Designing a minibinder against RsfS

Target, ribosomal silencing factor RsfS from Gammaproteobacteria: MKSIEPLNICIQALNDLKAQNLLTLDISKSSNFSDWFVIATATSDRHAKAIASNVVEELKNNNVEIIGVEGKEESEWILIDSGEVVINIMLDETRSFYDLESLWGAEMSSSISSDEI

Starting binder: MEEKLKEIDEALKEKKDGVQKVFFELLKDLYENGEEYDKELIEEALDKAKKLIEKYPKSSGLKIQLEAVKNKMKDKNPEIYKIIKEKFAEVLQ

Structure prediction before any mutation:
Amino acid sequence: MKSIEPLNICIQALNDLKAQNLLTLDISKSSNFSDWFVIATATSDRHAKAIASNVVEELKNNNVEIIGVEGKEESEWILIDSGEVVINIMLDETRSFYDLESLWGAEMSSSISSDEI
Amino acid sequence: MEEKLKEIDEALKEKKDGVQKVFFELLKDLYENGEEYDKELIEEALDKAKKLIEKYPKSSGLKIQLEAVKNKMKDKNPEIYKIIKEKFAEVLQ
Repeated sequence: MKSIEPLNICIQALNDLKAQNLLTLDISKSSNFSDWFVIATATSDRHAKAIASNVVEELKNNNVEIIGVEGKEESEWILIDSGEVVINIMLDETRSFYDLESLWGAEMSSSISSDEI
Repeated sequence: MEEKLKEIDEALKEKKDGVQKVFFELLKDLYENGEEYDKELIEEALDKAKKLIEKYPKSSGLKIQLEAVKNKMKDKNPEIYKIIKEKFAEVLQ
């Protein structure tokens, strides 16, 4: 049974700084390494950095280990690796270009689209 | 592909911020355009990707991206899928 406490910490931290289009994917059945894959949109480089700093701070305040943070300098895609939860903070154009959500969600989306026609 | 291999080489030589971007761009290129590459290039690219994961052995982010692309590759390009599965068996256990 996977814990949702680290996820809830991340979601609250993202919402507190007004991250947009929050998507939370349960990848625990498809991944050996994490339970949750989170994608959120930031409106600017400064916004992305602020959101990322808040997520890191809240995880630390709750004694959740942070394995790594990538992309802080460029800020168009910041990845926060907390083990059970991996958080992706992306500018809108960058999020659309990489389309990370289709890697995990396309199975259900493709099936649903085919059946509903 | 040559540009993405050079970026991985740079990341392997020195710590760079944004390693997840470099890694994913290589995987995305293989997924989208892999059928246009010969097997030698595909294996070279995947060998470099493996070295990058080994440089960051605690990183969940790189491994879950590889897992996801591998699973999608099963139907997209079974030959590349088999190469990924073989090369990364130890890493993805």

All structures and binding effects described here are computed predictions, not measurements.

1. What happens when the starting binder, the first template, takes p.Glu67Tyr in helix 4 and p.Val91Phe in helix 5? Prediction: The pair is harmful, and the template stays. Glu67 hydrogen-bonds to target Ser31 and the backbone of target Asn32. Tyrosine lies against target Phe33 and Leu103 but loses those bonds, while Phe91 finds no lasting partner. The lost polar attachment may explain the cost, though neither mutation is tested alone.

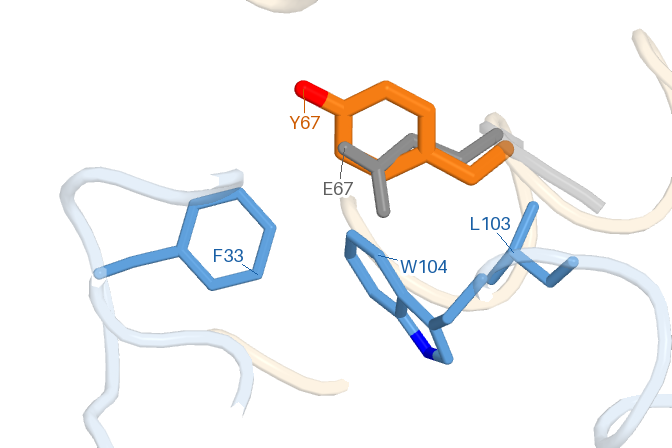
p.Glu67Tyr near target Phe33, Leu103 and Trp104, with the old binder overlaid on the new pose, the old side chain gray, the new one orange and target residues blue. Dashes in these pictures mark polar contacts in a single prediction; the text goes by what most predictions agree on, which may be fewer bonds.

2. How does p.Gln65Leu in helix 4 fare? Prediction: It is helpful, and this candidate becomes the template. Glutamine only grazes target Trp77 and Leu79, whereas leucine rests against Trp77. A nonpolar side chain probably suits this hydrophobic patch better than an amide that needs hydrogen-bond partners.

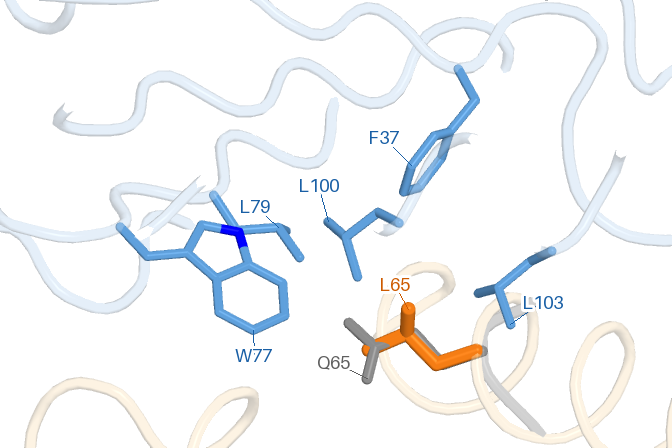
p.Gln65Leu among target Phe37, Trp77, Leu79, Leu100 and Leu103.

3. What follows from p.Asn71Leu, also in helix 4? Prediction: This mutation is very harmful and is not carried forward. Asparagine brushes target Ser30, and leucine merely brushes target Leu103 and Trp104. Farther away, binder Asp17 loses its backbone hydrogen bond to target Gly71. The faint contacts at position 71 do not explain so large an effect.

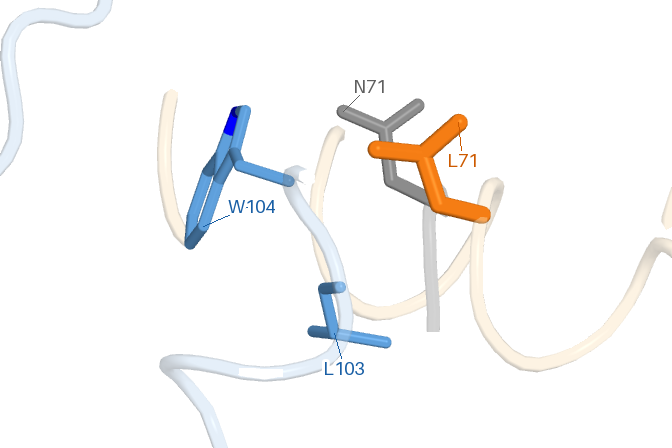
p.Asn71Leu near target Leu103 and Trp104, with the old binder overlaid on the new pose.

4. What is the effect of p.Lys16Leu, in the loop before helix 2, with p.Leu65Phe? Prediction: The pair is harmless but no improvement, so the template stands. Either side chain at binder position 16 scarcely reaches target Glu70. Phe65 extends beyond target Trp77 to Phe37, Leu79, Leu100 and Leu103. The patch appears to accept a ring, but wider contact brings no evident gain.

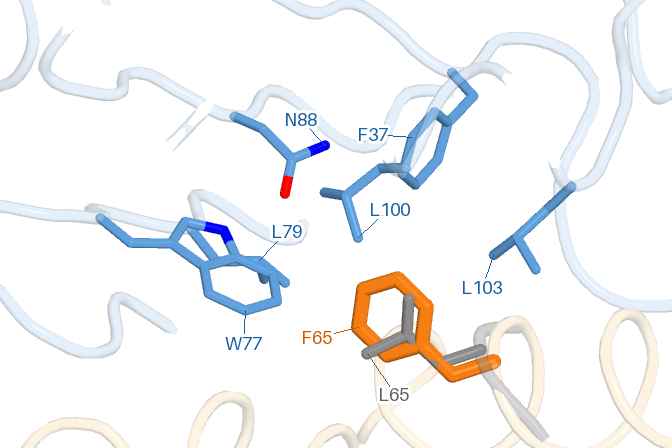
p.Leu65Phe among target Phe37, Trp77, Leu79, Leu100 and Leu103.

5. How does the binder respond to p.Lys21Gln in helix 2 and p.Glu67Lys in helix 4? Prediction: Together they are very harmful, and both are dropped. Neutral glutamine gives up the salt bridges from Lys21 to target Glu74 and Glu76. Lysine at 67 loses the hydrogen bonds to target Ser31 and Asn32. Neither new residue holds a stable contact, and the binder adopts a different pose, plausibly because both polar anchors are gone.

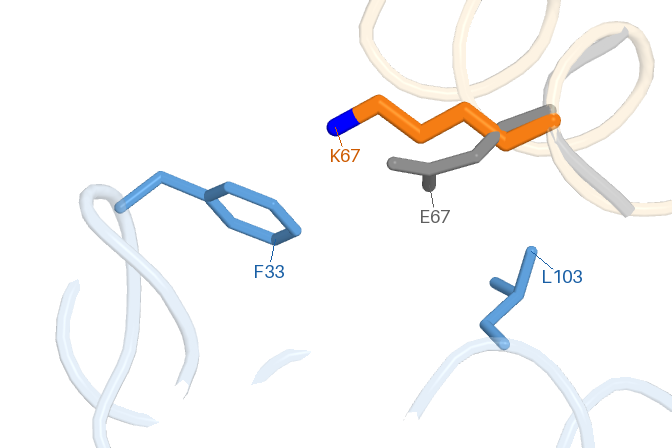
p.Glu67Lys near target Phe33 and Leu103, with the old binder overlaid on the new pose.

6. What do p.Ile64Val and p.Ala68Gly do in helix 4? Prediction: The combination proves helpful and gives the new template. Valine keeps target Ile27, Phe37 and Trp104 but releases Phe33 and Val86. Glycine retains only a trace of alanine's contact with target Leu103 and Trp104. Meanwhile, binder Gly18 and Val19 gain backbone hydrogen bonds to target Glu70. Smaller side chains may let the binder settle better, but the credit cannot be divided.

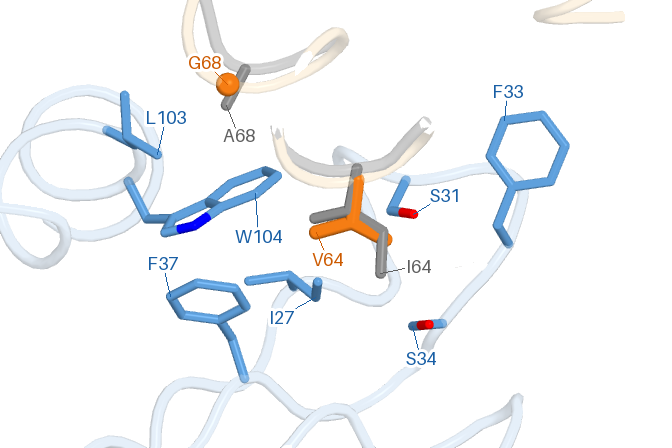
p.Ile64Val and p.Ala68Gly facing target Ile27, Phe33, Phe37, Leu103 and Trp104.

7. What comes of p.Val19Pro in helix 2 with p.Gly61Ala in helix 4? Prediction: This candidate's mutations are very harmful, leaving the template unchanged. Ala61 keeps glycine's backbone hydrogen bond to target Asp81 and adds contact with Asp81 and Leu79. Proline, which has no backbone NH, loses valine's hydrogen bond to target Glu70, and nearby binder Asp17 lets go of target Gly71. Disturbance around that loop is a possible cause.

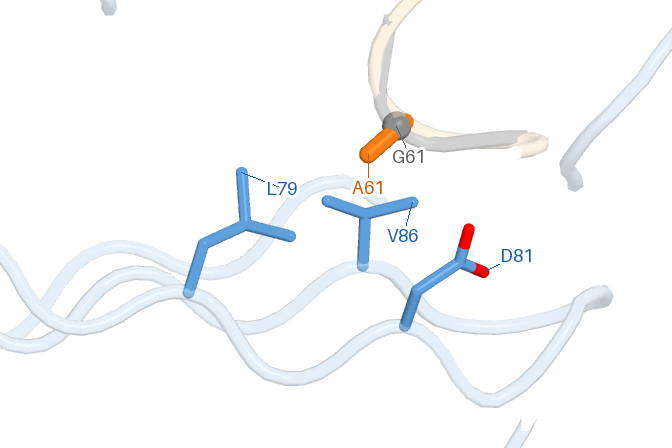
p.Gly61Ala beside target Leu79, Asp81 and Val86.

8. What if p.Gly61Ala is paired with p.Asn71Leu? Prediction: These mutations are helpful together, and the template now carries both. Alanine again sets its methyl group against target Leu79 and Asp81. Leu71 now rests on target Trp104, which asparagine only skims. Both add nonpolar contact, though neither is isolated here. The contrast with candidate 3 suggests that leucine's effect depends on its helix neighbors, now Ala61, Val64 and Gly68.

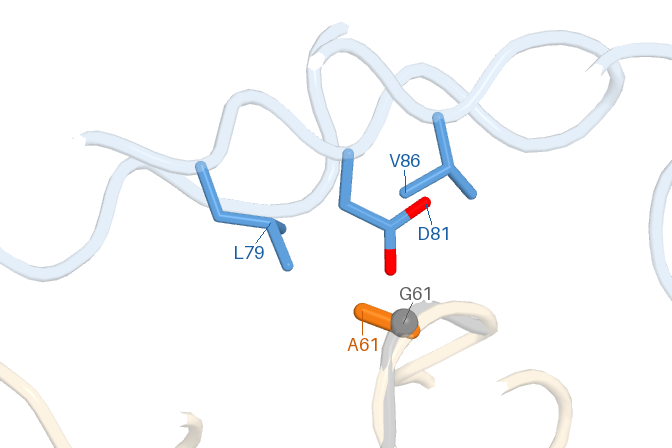
p.Gly61Ala with target Leu79, Asp81 and Val86.

9. How do p.Phe24Met in helix 2 and p.Ser60Asn in helix 4 affect the design? Prediction: The result is very harmful, and the template is retained. Methionine keeps target Trp77 and Tyr98 but loses Leu100 and Leu103, perhaps because a flexible chain covers this patch less well than a ring. Asn60 preserves serine's backbone bond to target Asp81 and adds hydrogen bonds to the backbones of target Phe33 and Gly83. The pose shifts, and binder Asp17 leaves target Gly71.

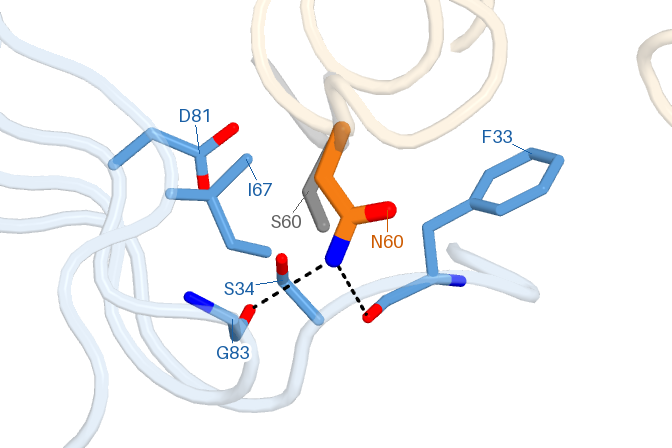
p.Ser60Asn near target Phe33, Asp81 and Gly83.

10. What happens when p.Val19Pro joins p.Phe24Met in helix 2? Prediction: The pairing is very harmful and is set aside. Proline presses on target Glu70, which valine now only grazes, but binder Asp17 again loses target Gly71. Of the hydrophobic patch that Phe24 covers, methionine retains only target Tyr98. Either change could contribute, since each also appears in an earlier unfavorable pair.

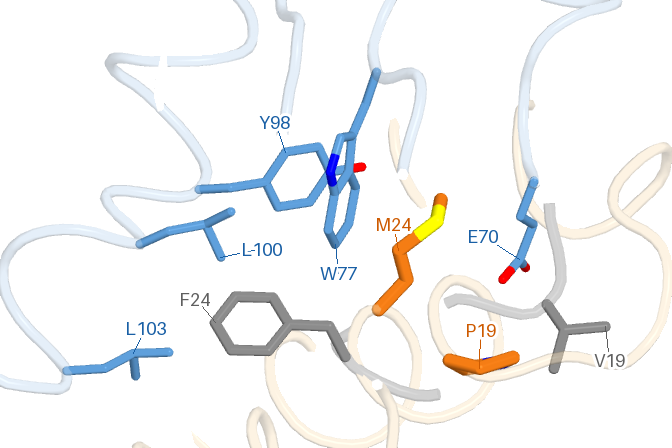
p.Phe24Met and p.Val19Pro with target Glu70, Trp77, Tyr98, Leu100 and Leu103.

11. What is expected of p.Asp17Tyr and p.Gly18Leu in the loop before helix 2? Prediction: They are very harmful, so neither is kept. Asp17 hydrogen-bonds to the backbone of target Gly71, Lys72 and Glu73, whereas tyrosine only skims target Glu70. Leu18 reaches target Glu74, which glycine does not. Although Asp17 sits near the like charges of target Glu70 and Glu73, its hydrogen bonds may outweigh that repulsion.

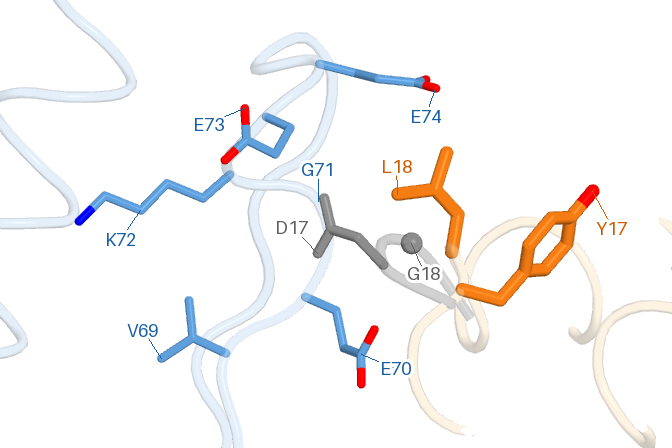
p.Asp17Tyr and p.Gly18Leu along target Glu70, Gly71, Lys72, Glu73 and Glu74.

12. How does p.Lys58Asp, in the loop before helix 4, combine with p.Ser60Asn? Prediction: The two are very harmful, and the template remains. Binder position 58 hardly reaches target Ile67 in either form. Asn60 keeps the backbone bond to target Asp81 but trades contact with target Gly83 for Phe33. Extra negative charge may be unwelcome near an acidic target, but the contacts offer no clear explanation.

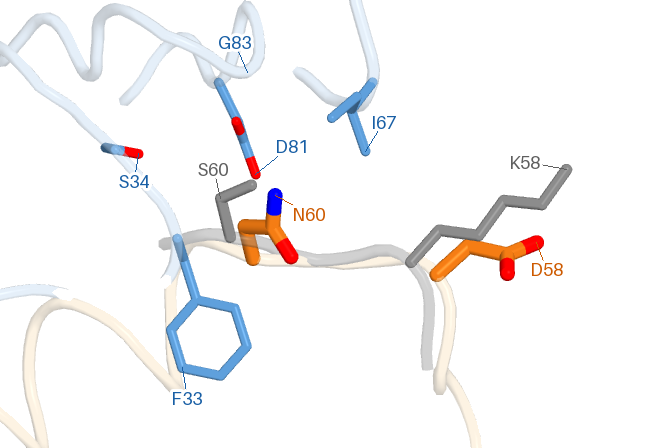
p.Ser60Asn and p.Lys58Asp near target Phe33, Ile67, Asp81 and Gly83.

13. What results from p.Ser60Asn with p.Phe88Leu in helix 5? Prediction: This pairing is very harmful and is discarded. Asn60 bonds to the backbones of target Phe33 and Gly83, but the pose shifts and binder Asp17 loses target Gly71. Binder position 88 has no lasting target contact before or after, so any effect there is probably indirect, perhaps through the binder's own fold.

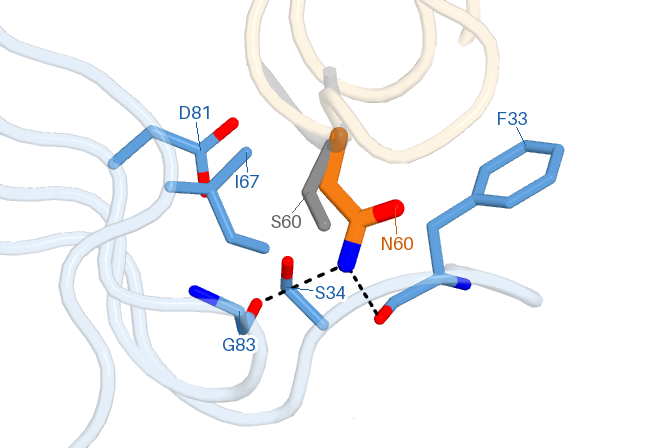
p.Ser60Asn beside target Phe33, Ser34, Asp81 and Gly83.

14. What does p.Gln20Phe do in helix 2? Prediction: The mutation is harmful, and glutamine stays. Both residues lie against target Glu70, Trp77 and Leu79, but glutamine also hydrogen-bonds to the Trp77 backbone. Phenylalanine loses that bond while gaining contact with target Gly71 and a backbone bond to Glu70. Binder Leu65 also leaves Trp77. The site seems to prefer a slimmer, polar side chain.

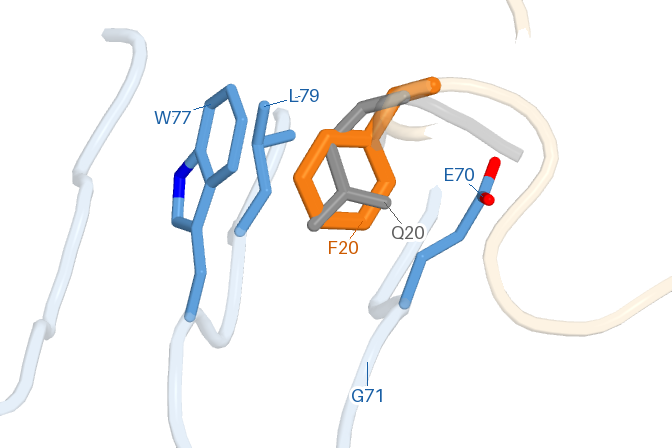
p.Gln20Phe among target Glu70, Gly71, Trp77 and Leu79.

15. How does a candidate with p.Asp17Ser in the loop and p.Val64Met in helix 4 compare? Prediction: These changes are very harmful, and the template holds. Serine is polar, yet it loses aspartate's hydrogen bonds to the backbone of target Gly71, Lys72 and Glu73. Methionine adds target Ile27 and Val86 to valine's Phe37 and Trp104, while binder Leu65 loses Phe37. A weakened loop attachment and crowding at 64 are both plausible causes.

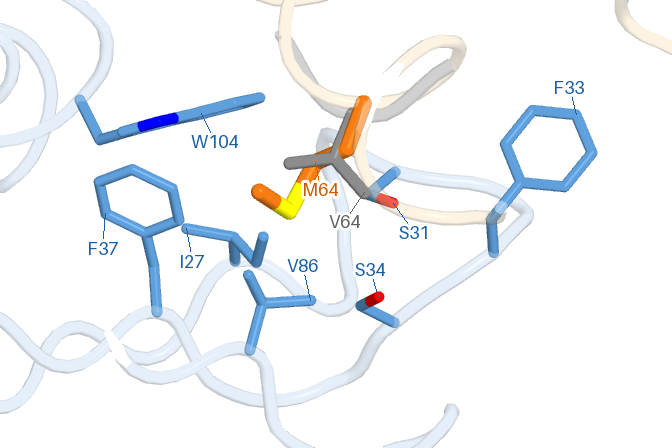
p.Val64Met among target Ile27, Phe37, Val86 and Trp104.

16. What follows from p.Leu71Met in helix 4 and p.Lys85Trp in helix 5? Prediction: Their joint effect is harmful, so both are left behind. Methionine gives up leucine's seat on target Trp104 and only grazes target Met108. Binder position 85 makes no persistent target contact as lysine or tryptophan. The lost packing may matter, although an indirect effect of Trp85 cannot be excluded.

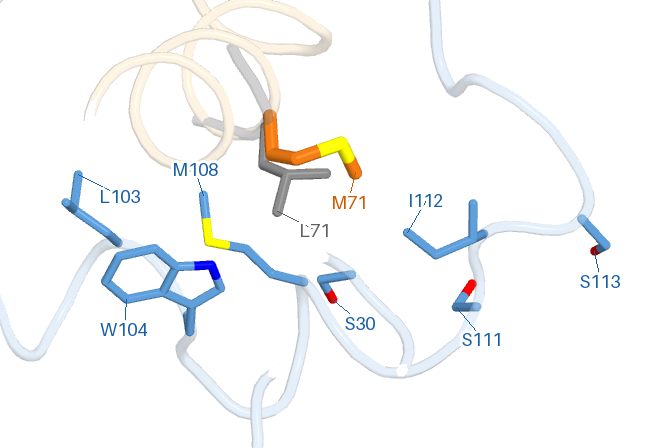
p.Leu71Met near target Leu103, Trp104 and Met108.

17. What is the outcome of p.Glu25Val in helix 2 with p.Ser60Asn? Prediction: The combination is harmful and is not adopted. Valine still touches target Tyr98 but cannot replace glutamate's hydrogen bond to it. Asn60 again bonds to the backbones of target Phe33 and Gly83. Every candidate carrying Asn60 falls short, which casts suspicion on it, although it is never tested alone.

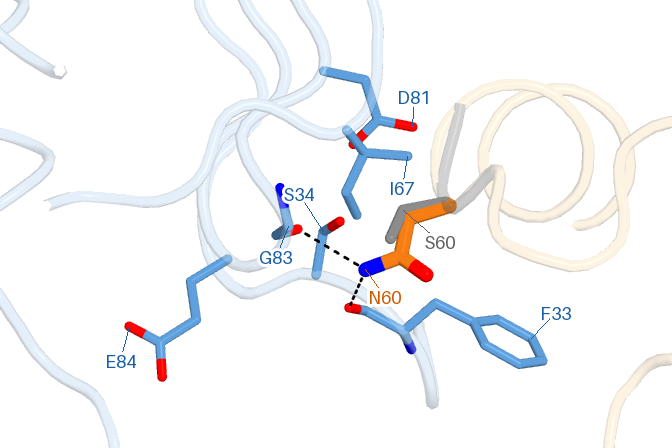
p.Ser60Asn with target Phe33, Asp81, Gly83 and Glu84.

18. What do p.Asp17Gly in the loop and p.Ala61Val in helix 4 bring? Prediction: The pair is very harmful, and the template is unchanged. Glycine loses all of aspartate's hold on the target loop. Val61 gives up the backbone bond to target Asp81 for one to Glu70, and lies against target Glu70, Trp77 and Leu79. The pose shifts, and binder Gln20 leaves Trp77. Branched valine may be too bulky here, but the missing aspartate could also be responsible.

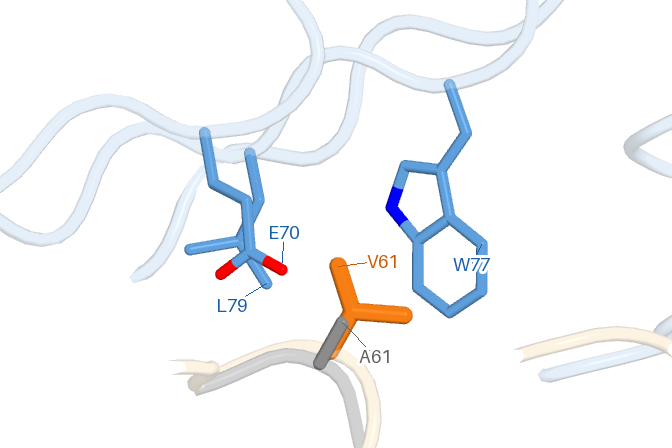
p.Ala61Val near target Glu70, Trp77 and Leu79, with the old binder overlaid on the new pose.

The best design overall is candidate 8, which carries p.Gly61Ala, p.Ile64Val, p.Gln65Leu, p.Ala68Gly and p.Asn71Leu. It is predicted to be far better than the starting binder, and its interface is modelled with confidence.

Final binder: MEEKLKEIDEALKEKKDGVQKVFFELLKDLYENGEEYDKELIEEALDKAKKLIEKYPKSSALKVLLEGVKLKMKDKNPEIYKIIKEKFAEVLQ

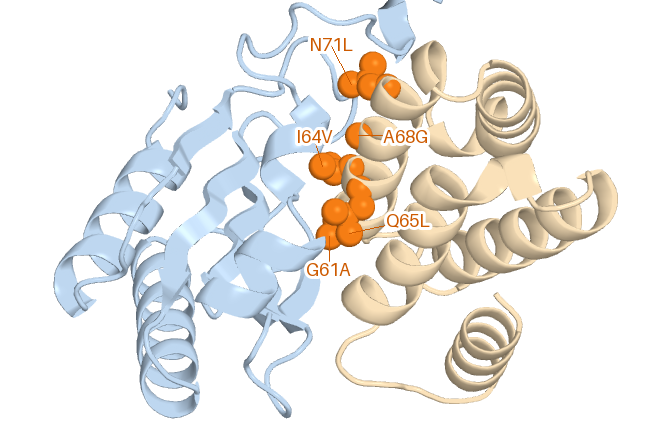
The whole final complex, with the target pale blue, the binder pale orange and side chains that differ from the start shown as orange spheres.

Against RsfS, the predictions favor a hydrophobic center of moderate bulk. Binder Phe24 supplies a ring over target Trp77, Tyr98, Leu100 and Leu103. Binder position 65 suits a nonpolar residue against target Phe37 and Trp77, with leucine sufficient and phenylalanine tolerated. Small residues at binder positions 61, 64 and 68 work in combination, and Leu71 on target Trp104 is favored only in that setting.

Around this center, the predictions favor keeping the polar attachments. Binder Asp17 holds the backbone of target Gly71 to Glu73, Gln20 bonds to the backbone of target Trp77, and Lys21 pairs with target Glu74 and Glu76. Binder Glu25 bonds to target Tyr98, Glu67 to target Ser31 and Asn32, and the backbones of Ser60 and Ala61 to target Asp81.

They disfavor trading these hydrogen bonds for bulk, most directly at binder position 20. Replacing Asp17, or introducing Pro19, Met24 or Asn60, also looks best avoided, although that evidence comes entirely from paired mutations.